# Substitutions in a nanobody against a putative DNA-binding transcriptional regulator

The target is a putative DNA-binding transcriptional regulator from Kluyvera.

Target sequence: MSNSLKTAAYQVWGKKPIQHHHIIMDAILPFVKVIDCHKNKKLNLVYSGQDVCYFLFEGYGAFCRNSDGLMLSNIRAPHIAGLNNVILPYGEEYYIRPEKECVVMMASTDKVKDVIADNNLWQSLAIILAYQSYEFSGMINRLTGRSSYELICNQILALMDEPEDIRLSITPAQYIMNKTLLSRSYVMKILARLKSSQKNHH

Starting nanobody, numbered sequentially rather than by an antibody scheme: EVQLVESGGGLVQAGGSLRLSCAASGSTFSGVLLRWYRQAPGKQRELVASIDQDGTTKYVDSVKGRFTISRDNAENTLYLQMNSLKPEDTAVYYCWDVWISLRNPDYWGQGTQVTVSS

Predicted complex (target, then binder):
């Protein structure tokens, strides 16, 4: 008990646990409601007074903090937002902002908990939560500016090396976001900081 | 192994109609979210229509009012009724089920060719 568990945990540190996402998403699928992403640009983890999970089946988006709208991470399918609340409800502090072409579905955290219990999917839940904890650790490092600062600077240098038609057709912010999966607001914050540093070197 | 089999395509003159069908073998449709996509030569596959578990339908603007997506759960079949066809509707049409896509995101059926002549 068991090489399978050790192998799964080892793989999480290097790769997104796609199979475990699919296991939970497959089990919840009979109980979900489809969300119209064209009409619903901000999906709070509290819906009609209930804690909910959102399941991103296709597409990408952002995971954001309610207090200031800061993008804490990029999310890409398969993704499950709100899984922490299945075990230990925190209250409403976060939302997701899916792109318009996404396939997003919703179920209450109570239903998700029942499905996990009924199908004994606690291992899959644990692996996904461990991965999400790893991703948050990486995001914290990027938000302090050290690794993200260097990443943004490297992408600015890469843009300078692009052919002229590309350089003239895209903003630095959009180029960085395409290459790094960083939020627009975070990229703009760092670009403003970099511009201030350049002025100080006059 | 699940297979999606699209049929009902063909050659039709502008203004004509076709009804596409899609059957799933080896499994049933999920009933949660079903879609039709199309791919014209040299272009990316694009969403055409969708239908969800409540029967709510969505369409790309270029086909609204002309195309109707529907399903028959008893026959495990998805349909696309295509009226007032235009040359720009020429493409290979594919069906899609969220359940099948979850398990095999790269899987697509053979599709069914629709060719609209002017």
């Amino acid at each position: 008990m068991s090489n399978s568990l050790k192998t799964a945990a080892y793989q999480v540190w290097g790769k997104k646990p796609i199979q475990h996402h699919h296991i939970i998403m497959d089990a919840i699928l009979p109980f979900v409601k489809v969300i119209d992403c064209h009409k619903n640009k901000k999906l709070n983890l509290v819906y009609s007074g209930q804690d909910v999970c959102y399941f991103l089946f296709e597409g990408y988006g952002a995971f954001c903090r309610n207090s200031d709208g800061l993008m804490l991470s990029n999310i890409r399918a398969p993704h499950i937002a709100g899984l922490n609340n299945v075990i230990l409800p925190y209250g409403e502090e976060y939302y997701i902002r899916p792109e318009k072409e996404c396939v997003v579905m919703m179920a209450s955290t109570d239903k998700v908990k029942d499905v996990i219990a009924d199908n004994n999917l606690w291992q899959s839940l644990a692996i996904i939560l461990a991965y999400q904890s790893y991703e948050f650790s990486g995001m914290i490092n990027r938000l302090t500016g050290r690794s993200s600062y260097e990443l943004i600077c490297n992408q600015i240098l890469a843009l300078m090396d692009e052919p002229e038609d590309i350089r003239l057709s895209i903003t630095p912010a959009q180029y960085i976001m395409n290459k790094t999966l960083l939020s627009r607001s975070y990229v703009m914050k760092i670009l403003a900081r970099l511009k201030s540093s350049q002025k100080n070197h006059h | 192994e699940v297979q999606l089999v699209e049929s009902g395509g063909g050659l039709v003159q502008a203004g004509g109609s076709l009804r596409l069908s899609c059957a799933a073998s080896g499994s049933t449709f999920s009933g949660v979210l079903l879609r039709w996509y199309r791919q014209a030569p040299g272009k990316q596959r694009e969403l055409v229509a969708s239908i969800d578990q409540d029967g709510t339908t969505k369409y790309v603007d270029s086909v609204k009012g002309r195309f109707t997506i529907s399903r028959d759960n008893a026959e495990n079949t998805l349909y696309l009724q295509m009226n007032s066809l235009k040359p720009e509707d020429t493409a290979v049409y594919y069906c899609w089920d969220v359940w099948i896509s979850l398990r095999n995101p790269d899987y697509w059926g053979q599709g069914t060719q629709v060719t609209v002549s002017s």

All structures and changes in binding described here are predictions, not measurements.

## Round 1: V32W

The binder bearing V32W is predicted to fall far short of the starting design, which remains the incumbent. In the binder's CDR1 loop, V32 rests against target L29, on a helix, and M105, on a strand. With tryptophan there, no reliable bound arrangement emerges. The likely reason is size: valine suits this nonpolar spot, whereas an indole ring needs much more room.

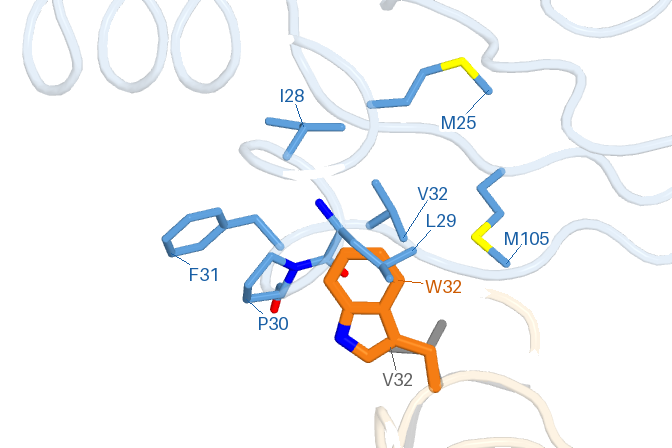
V32W laid onto the earlier pose, with the old side chain in gray, the new one in orange and target residues, including L29 and M105, in blue. Here and below, any dashes link polar atoms that lie close in one sampled model; the discussion ignores those that don't recur across predictions.

## Round 2: D52N

With D52N, the binder is expected to hold the target less firmly. D52, in CDR2, lies against target V34, and the asparagine variant cannot be placed with confidence. The substitution removes a charge while nearly preserving shape, but D52 has no salt bridge to the target, so its contacts do not explain the loss.

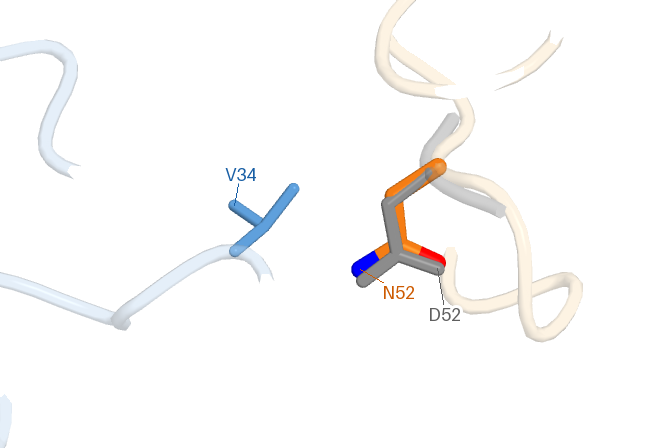
D52N beside target V34.

## Round 3: S101R

Carrying S101R, the binder is predicted to attach more firmly, and it becomes the incumbent. S101, in CDR3, has no lasting contact with the target, whereas the longer, positively charged arginine forms a salt bridge with E58 on a target strand. Binder R35 gives up its own bridge to E58 in the exchange. The gain may mean that position 101 offers a better approach to this carboxylate.

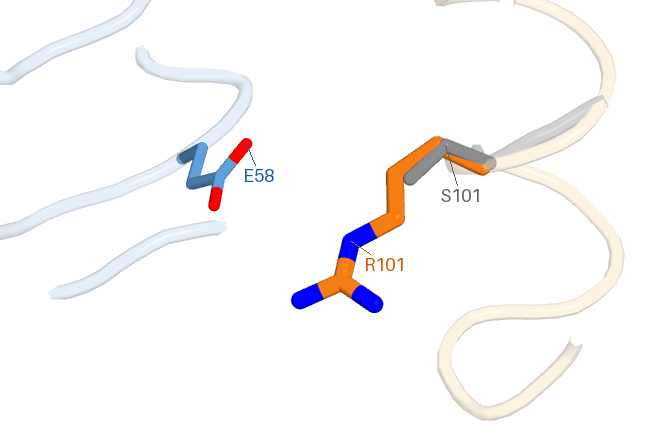
S101R beside target E58.

## Round 4: V98Y

Once V98Y is made, the modelled interaction is severely undermined. V98, in CDR3, nestles among target L29, F57 and M105, and the tyrosine variant finds no convincing way to sit on the target. A large ring with a polar tip is probably hard to accommodate where a compact hydrocarbon already meets its nonpolar neighbours.

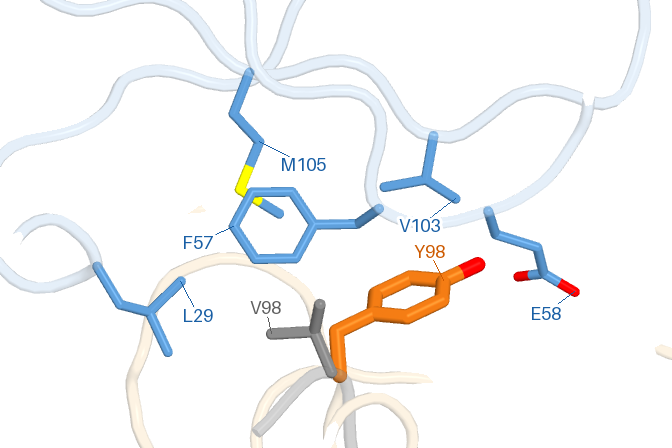
V98Y among target L29, F57, E58, V103 and M105.

## Round 5: K58I

The binder bearing K58I underperforms the incumbent in the prediction. K58, in CDR2, forms a salt bridge with D36 in a target loop. Isoleucine still touches D36 but offers the carboxylate neither an opposite charge nor a hydrogen bond, which plausibly accounts for the decline.

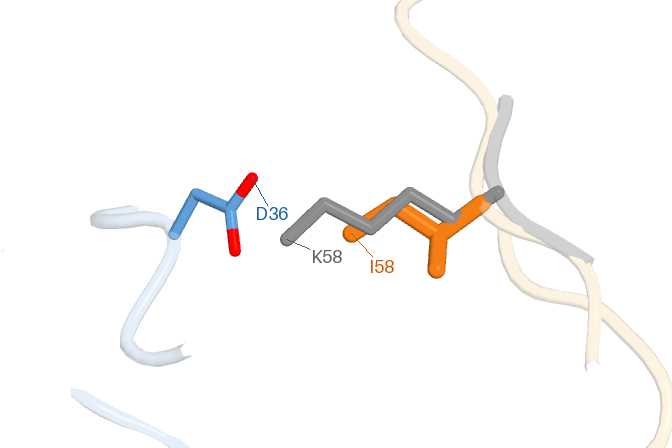
K58I beside target D36.

## Round 6: S30A/R35Y

With S30A/R35Y, the binder is computed to hold the target far less firmly. Both CDR1 residues are marginal contacts in the incumbent: S30 grazes target L29, and R35 brushes target E58, C102 and V103. The variant has no dependable placement. Such light contacts do not explain so large a loss, and the blame cannot be assigned to either substitution alone.

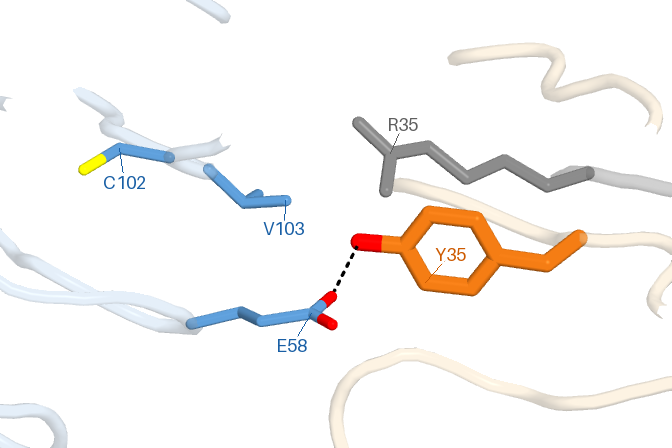
R35Y near target E58, C102 and V103.

## Round 7: L33P/L102P

Carrying L33P/L102P, the binder is expected to attach much more weakly. L33, in CDR1, leans on target M105. L102, in CDR3, lies against target H22, M25, D26 and F57, and its backbone forms a hydrogen bond with H22. No trustworthy complex emerges with the prolines. Proline shortens the nonpolar reach, restricts the backbone and removes its amide hydrogen, so either loop, or both, may be compromised.

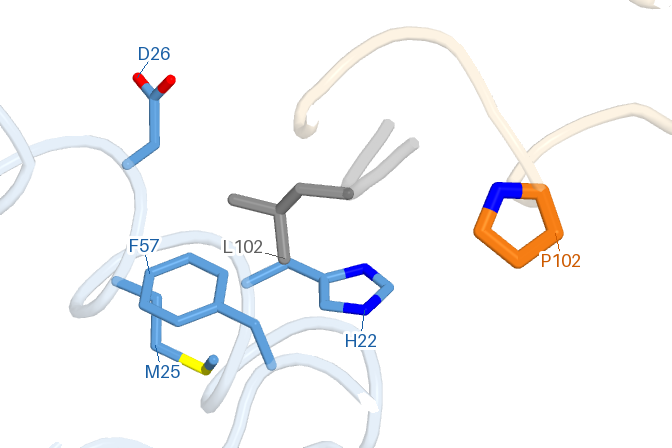
L102P laid onto the earlier pose, with target H22, M25, D26 and F57.

## Round 8: D52W

Once D52W is made, the predicted interaction is greatly weakened. Binder D52 only skims target V34 in the incumbent, and the tryptophan variant's position on the target is uncertain. Crowding may contribute, but it cannot explain why the similarly sized asparagine also loses ground. The aspartate may instead help to shape CDR2.

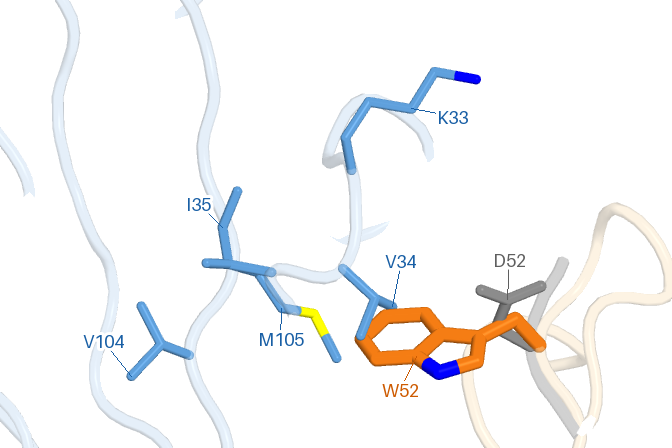
D52W laid onto the earlier pose, with target K33, V34, I35, V104 and M105.

## Round 9: L102R

The binder bearing L102R is predicted to perform far below the incumbent. Arginine keeps contact with target H22 and F57, hydrogen-bonds to the H22 backbone and gains a salt bridge with D26. However, leucine's contact with target M25 disappears, as does a hydrogen bond from binder W99 to D26. The new charge pair apparently cannot repay the lost contacts and the cost of drawing a charged group out of water.

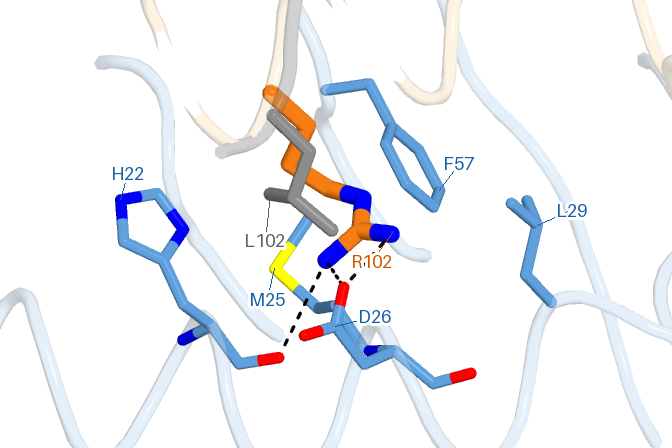
L102R among target H22, M25, D26, L29 and F57.

## Round 10: Q53E

With Q53E, the binder's modelled hold on the target is much looser. Q53, in CDR2, forms a hydrogen bond with the backbone of target V32. Glutamate makes only glancing contact with target V32, K33 and V34, and binder D54 loses its salt bridge to K33. Glutamine's amide can donate a hydrogen bond and a carboxylate cannot, which suggests that this target loop calls for a donor.

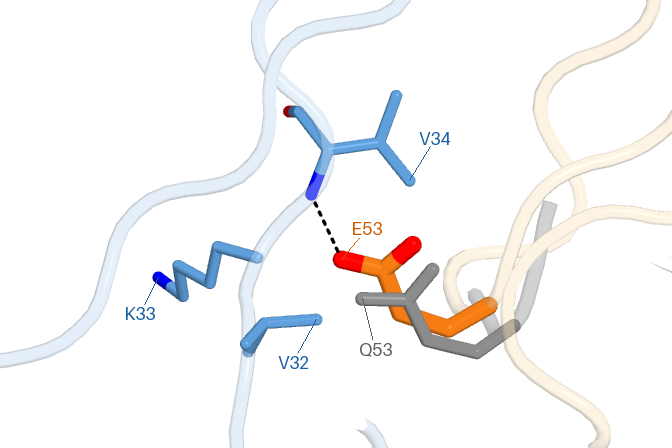
Q53E beside target V32, K33 and V34.

## Round 11: V98L

Carrying V98L, the binder is predicted to attach far less firmly. Valine's fit against target L29, F57 and M105 gives way to a complex that cannot be modelled with confidence. Leucine is also nonpolar, but it is a carbon larger and branches farther from the backbone. Together with V98Y, this points to a site that selects for size and shape as well as hydrophobicity.

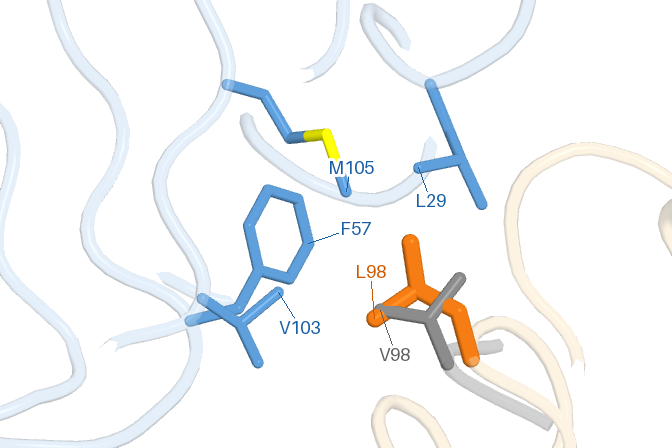
V98L among target L29, F57, V103 and M105.

## Round 12: L34M/L102Y

Once L34M/L102Y is made, the computed interaction is strengthened, and both substitutions join S101R in the incumbent. Binder position 34, in CDR1, has no persistent target contact before or after. Y102 retains leucine's contacts with target H22, M25 and F57, and has a hydrogen bond to D26 in place of the backbone bond to H22.

The gain comes despite the loss of the salt bridges from binder D54 and R101 to target K33 and E58, and of binder V98's contact with target L29. Tyrosine's ring and hydroxyl seem well matched to this partly polar surface, but an indirect contribution from M34 cannot be excluded.

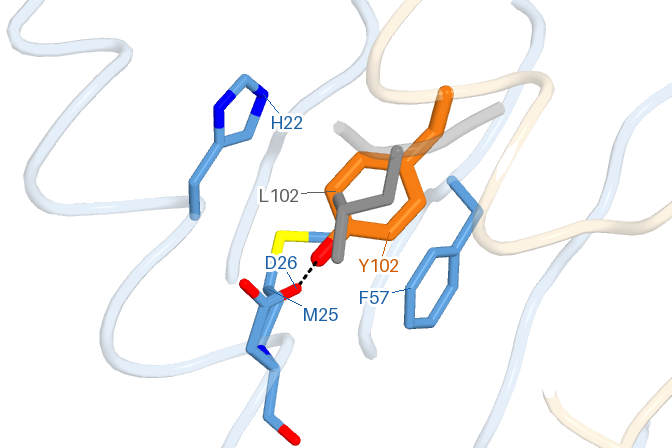
L102Y among target H22, M25, D26 and F57.

## Round 13: Y102Q

The binder bearing Y102Q is expected to underperform the new incumbent. Glutamine still meets target H22 and F57 and hydrogen-bonds to D26, but it loses M25. Binder V98 regains target L29 and binder R101 again pairs with target E58, without making up the difference. As with L102R, the decline accompanies a loss of contact with M25, suggesting that nonpolar coverage matters there.

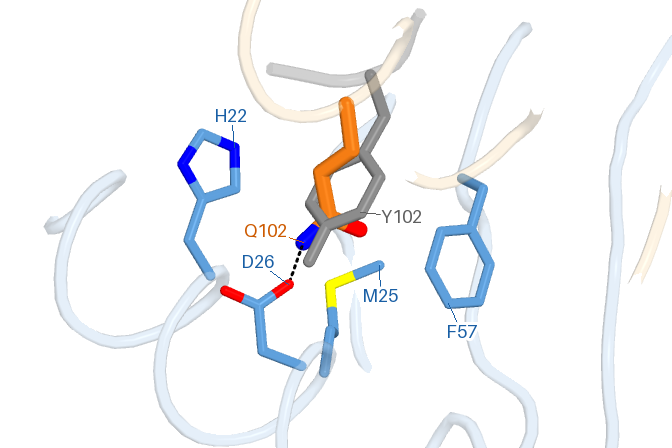
Y102Q among target H22, M25, D26 and F57.

## Round 14: Y102D

With Y102D, the binder is predicted to hold the target far less firmly. Aspartate touches target H22 and F57 and hydrogen-bonds to H22 through both backbone and side chain. Yet it also loses M25, and it replaces the hydrogen bond to target D26 with a nearby negative charge. That repulsion probably explains why it fares worse than glutamine.

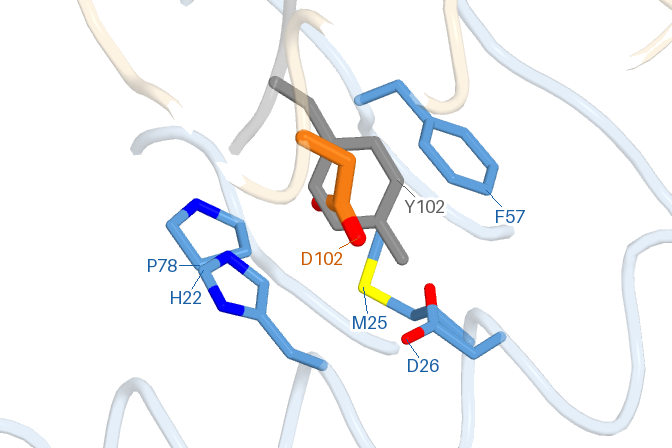
Y102D among target H22, M25, D26, F57 and P78.

## Round 15: W99Y

Carrying W99Y, the binder is computed to attach more firmly, and it takes over as the incumbent. In CDR3, W99 lies against target D26 and L29 and hydrogen-bonds to D26. Tyrosine keeps the packing without that bond, while new hydrogen bonds appear from binder W96 to target E58 and from binder R103 to target H22. The benefit may be indirect, with the smaller ring letting the rest of the loop settle more favorably.

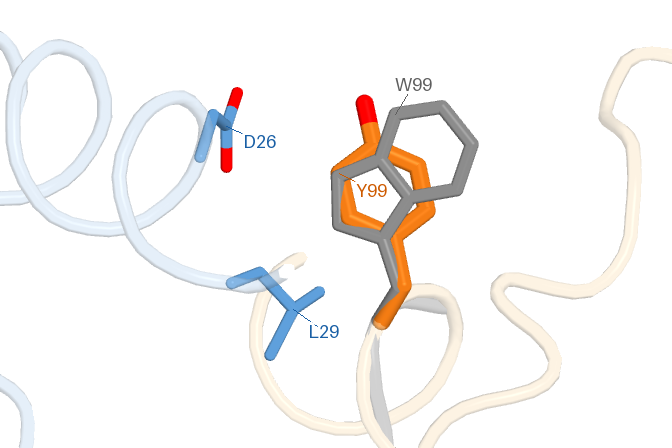
W99Y beside target D26 and L29.

## Round 16: Y99R/R101G

Once Y99R/R101G is made, the predicted interaction is preserved at about the same level, and the incumbent stays. R99 keeps tyrosine's contact with target L29 but not D26, and glycine gives up R101's faint contact with target E58.

Elsewhere, the hydrogen bonds from binder W96 to target E58 and from binder R103 to target H22 vanish. In return, binder R35 recovers its salt bridge with E58, and binder L33 and Y102 gain contacts with target V103 and P78, respectively. Gains and losses appear to cancel, although neither substitution is tested alone.

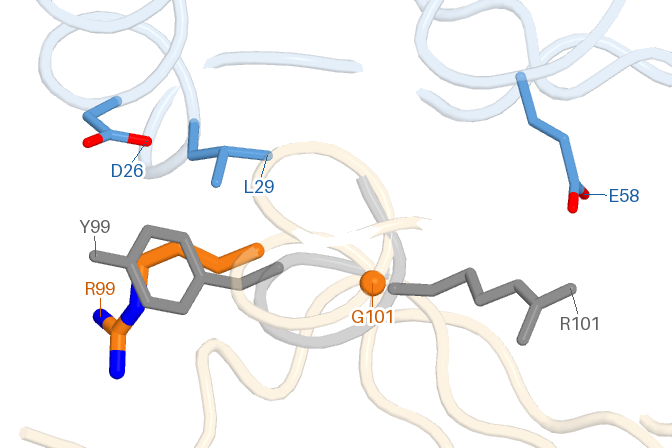
Y99R/R101G near target D26, L29 and E58.

## The resulting design: L34M/W99Y/S101R/L102Y

The best design overall is the incumbent from round 15. It is predicted to bind far better than the starting nanobody, and its interface is modelled with confidence.

Final sequence: EVQLVESGGGLVQAGGSLRLSCAASGSTFSGVLMRWYRQAPGKQRELVASIDQDGTTKYVDSVKGRFTISRDNAENTLYLQMNSLKPEDTAVYYCWDVYIRYRNPDYWGQGTQVTVSS

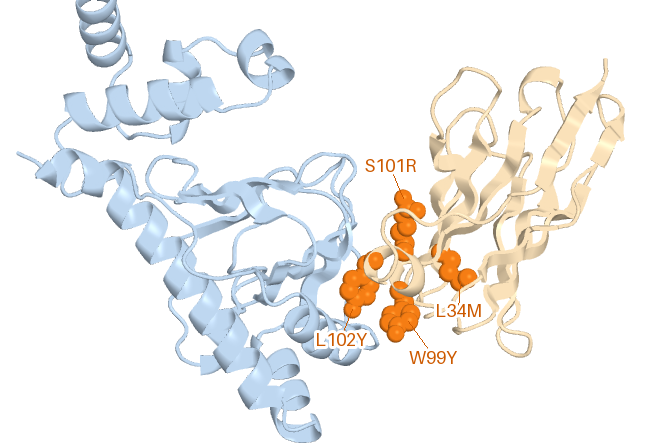
The whole final complex, with the target in pale blue, the binder in pale orange and the side chains changed by L34M/W99Y/S101R/L102Y as orange spheres.

## What this target wants from a binder

The predictions favor compact nonpolar side chains against the patch formed by target L29, F57 and M105. Binder V32, L33 and V98 cover it, and every enlargement tried at 32 or 98 is heavily penalized.

Along the target helix bearing H22, M25 and D26, they favor an uncharged residue at binder position 102 with enough nonpolar surface to meet M25. Tyrosine does this while also hydrogen-bonding to D26. Tyrosine is preferred to tryptophan at binder position 99, and binder R103 supplies the charge that pairs with D26. Target E58 accepts different partners: arginine at binder position 101 helps when introduced, but its salt bridge is absent from the final design.

In CDR2, the predictions favor a hydrogen-bond donor at 53 for the backbone of target V32, a positive charge at 58 for target D36, and aspartate at 52 despite its sparse contacts. They disfavor a charge of either sign at binder position 102, as well as the pairs L33P/L102P and S30A/R35Y.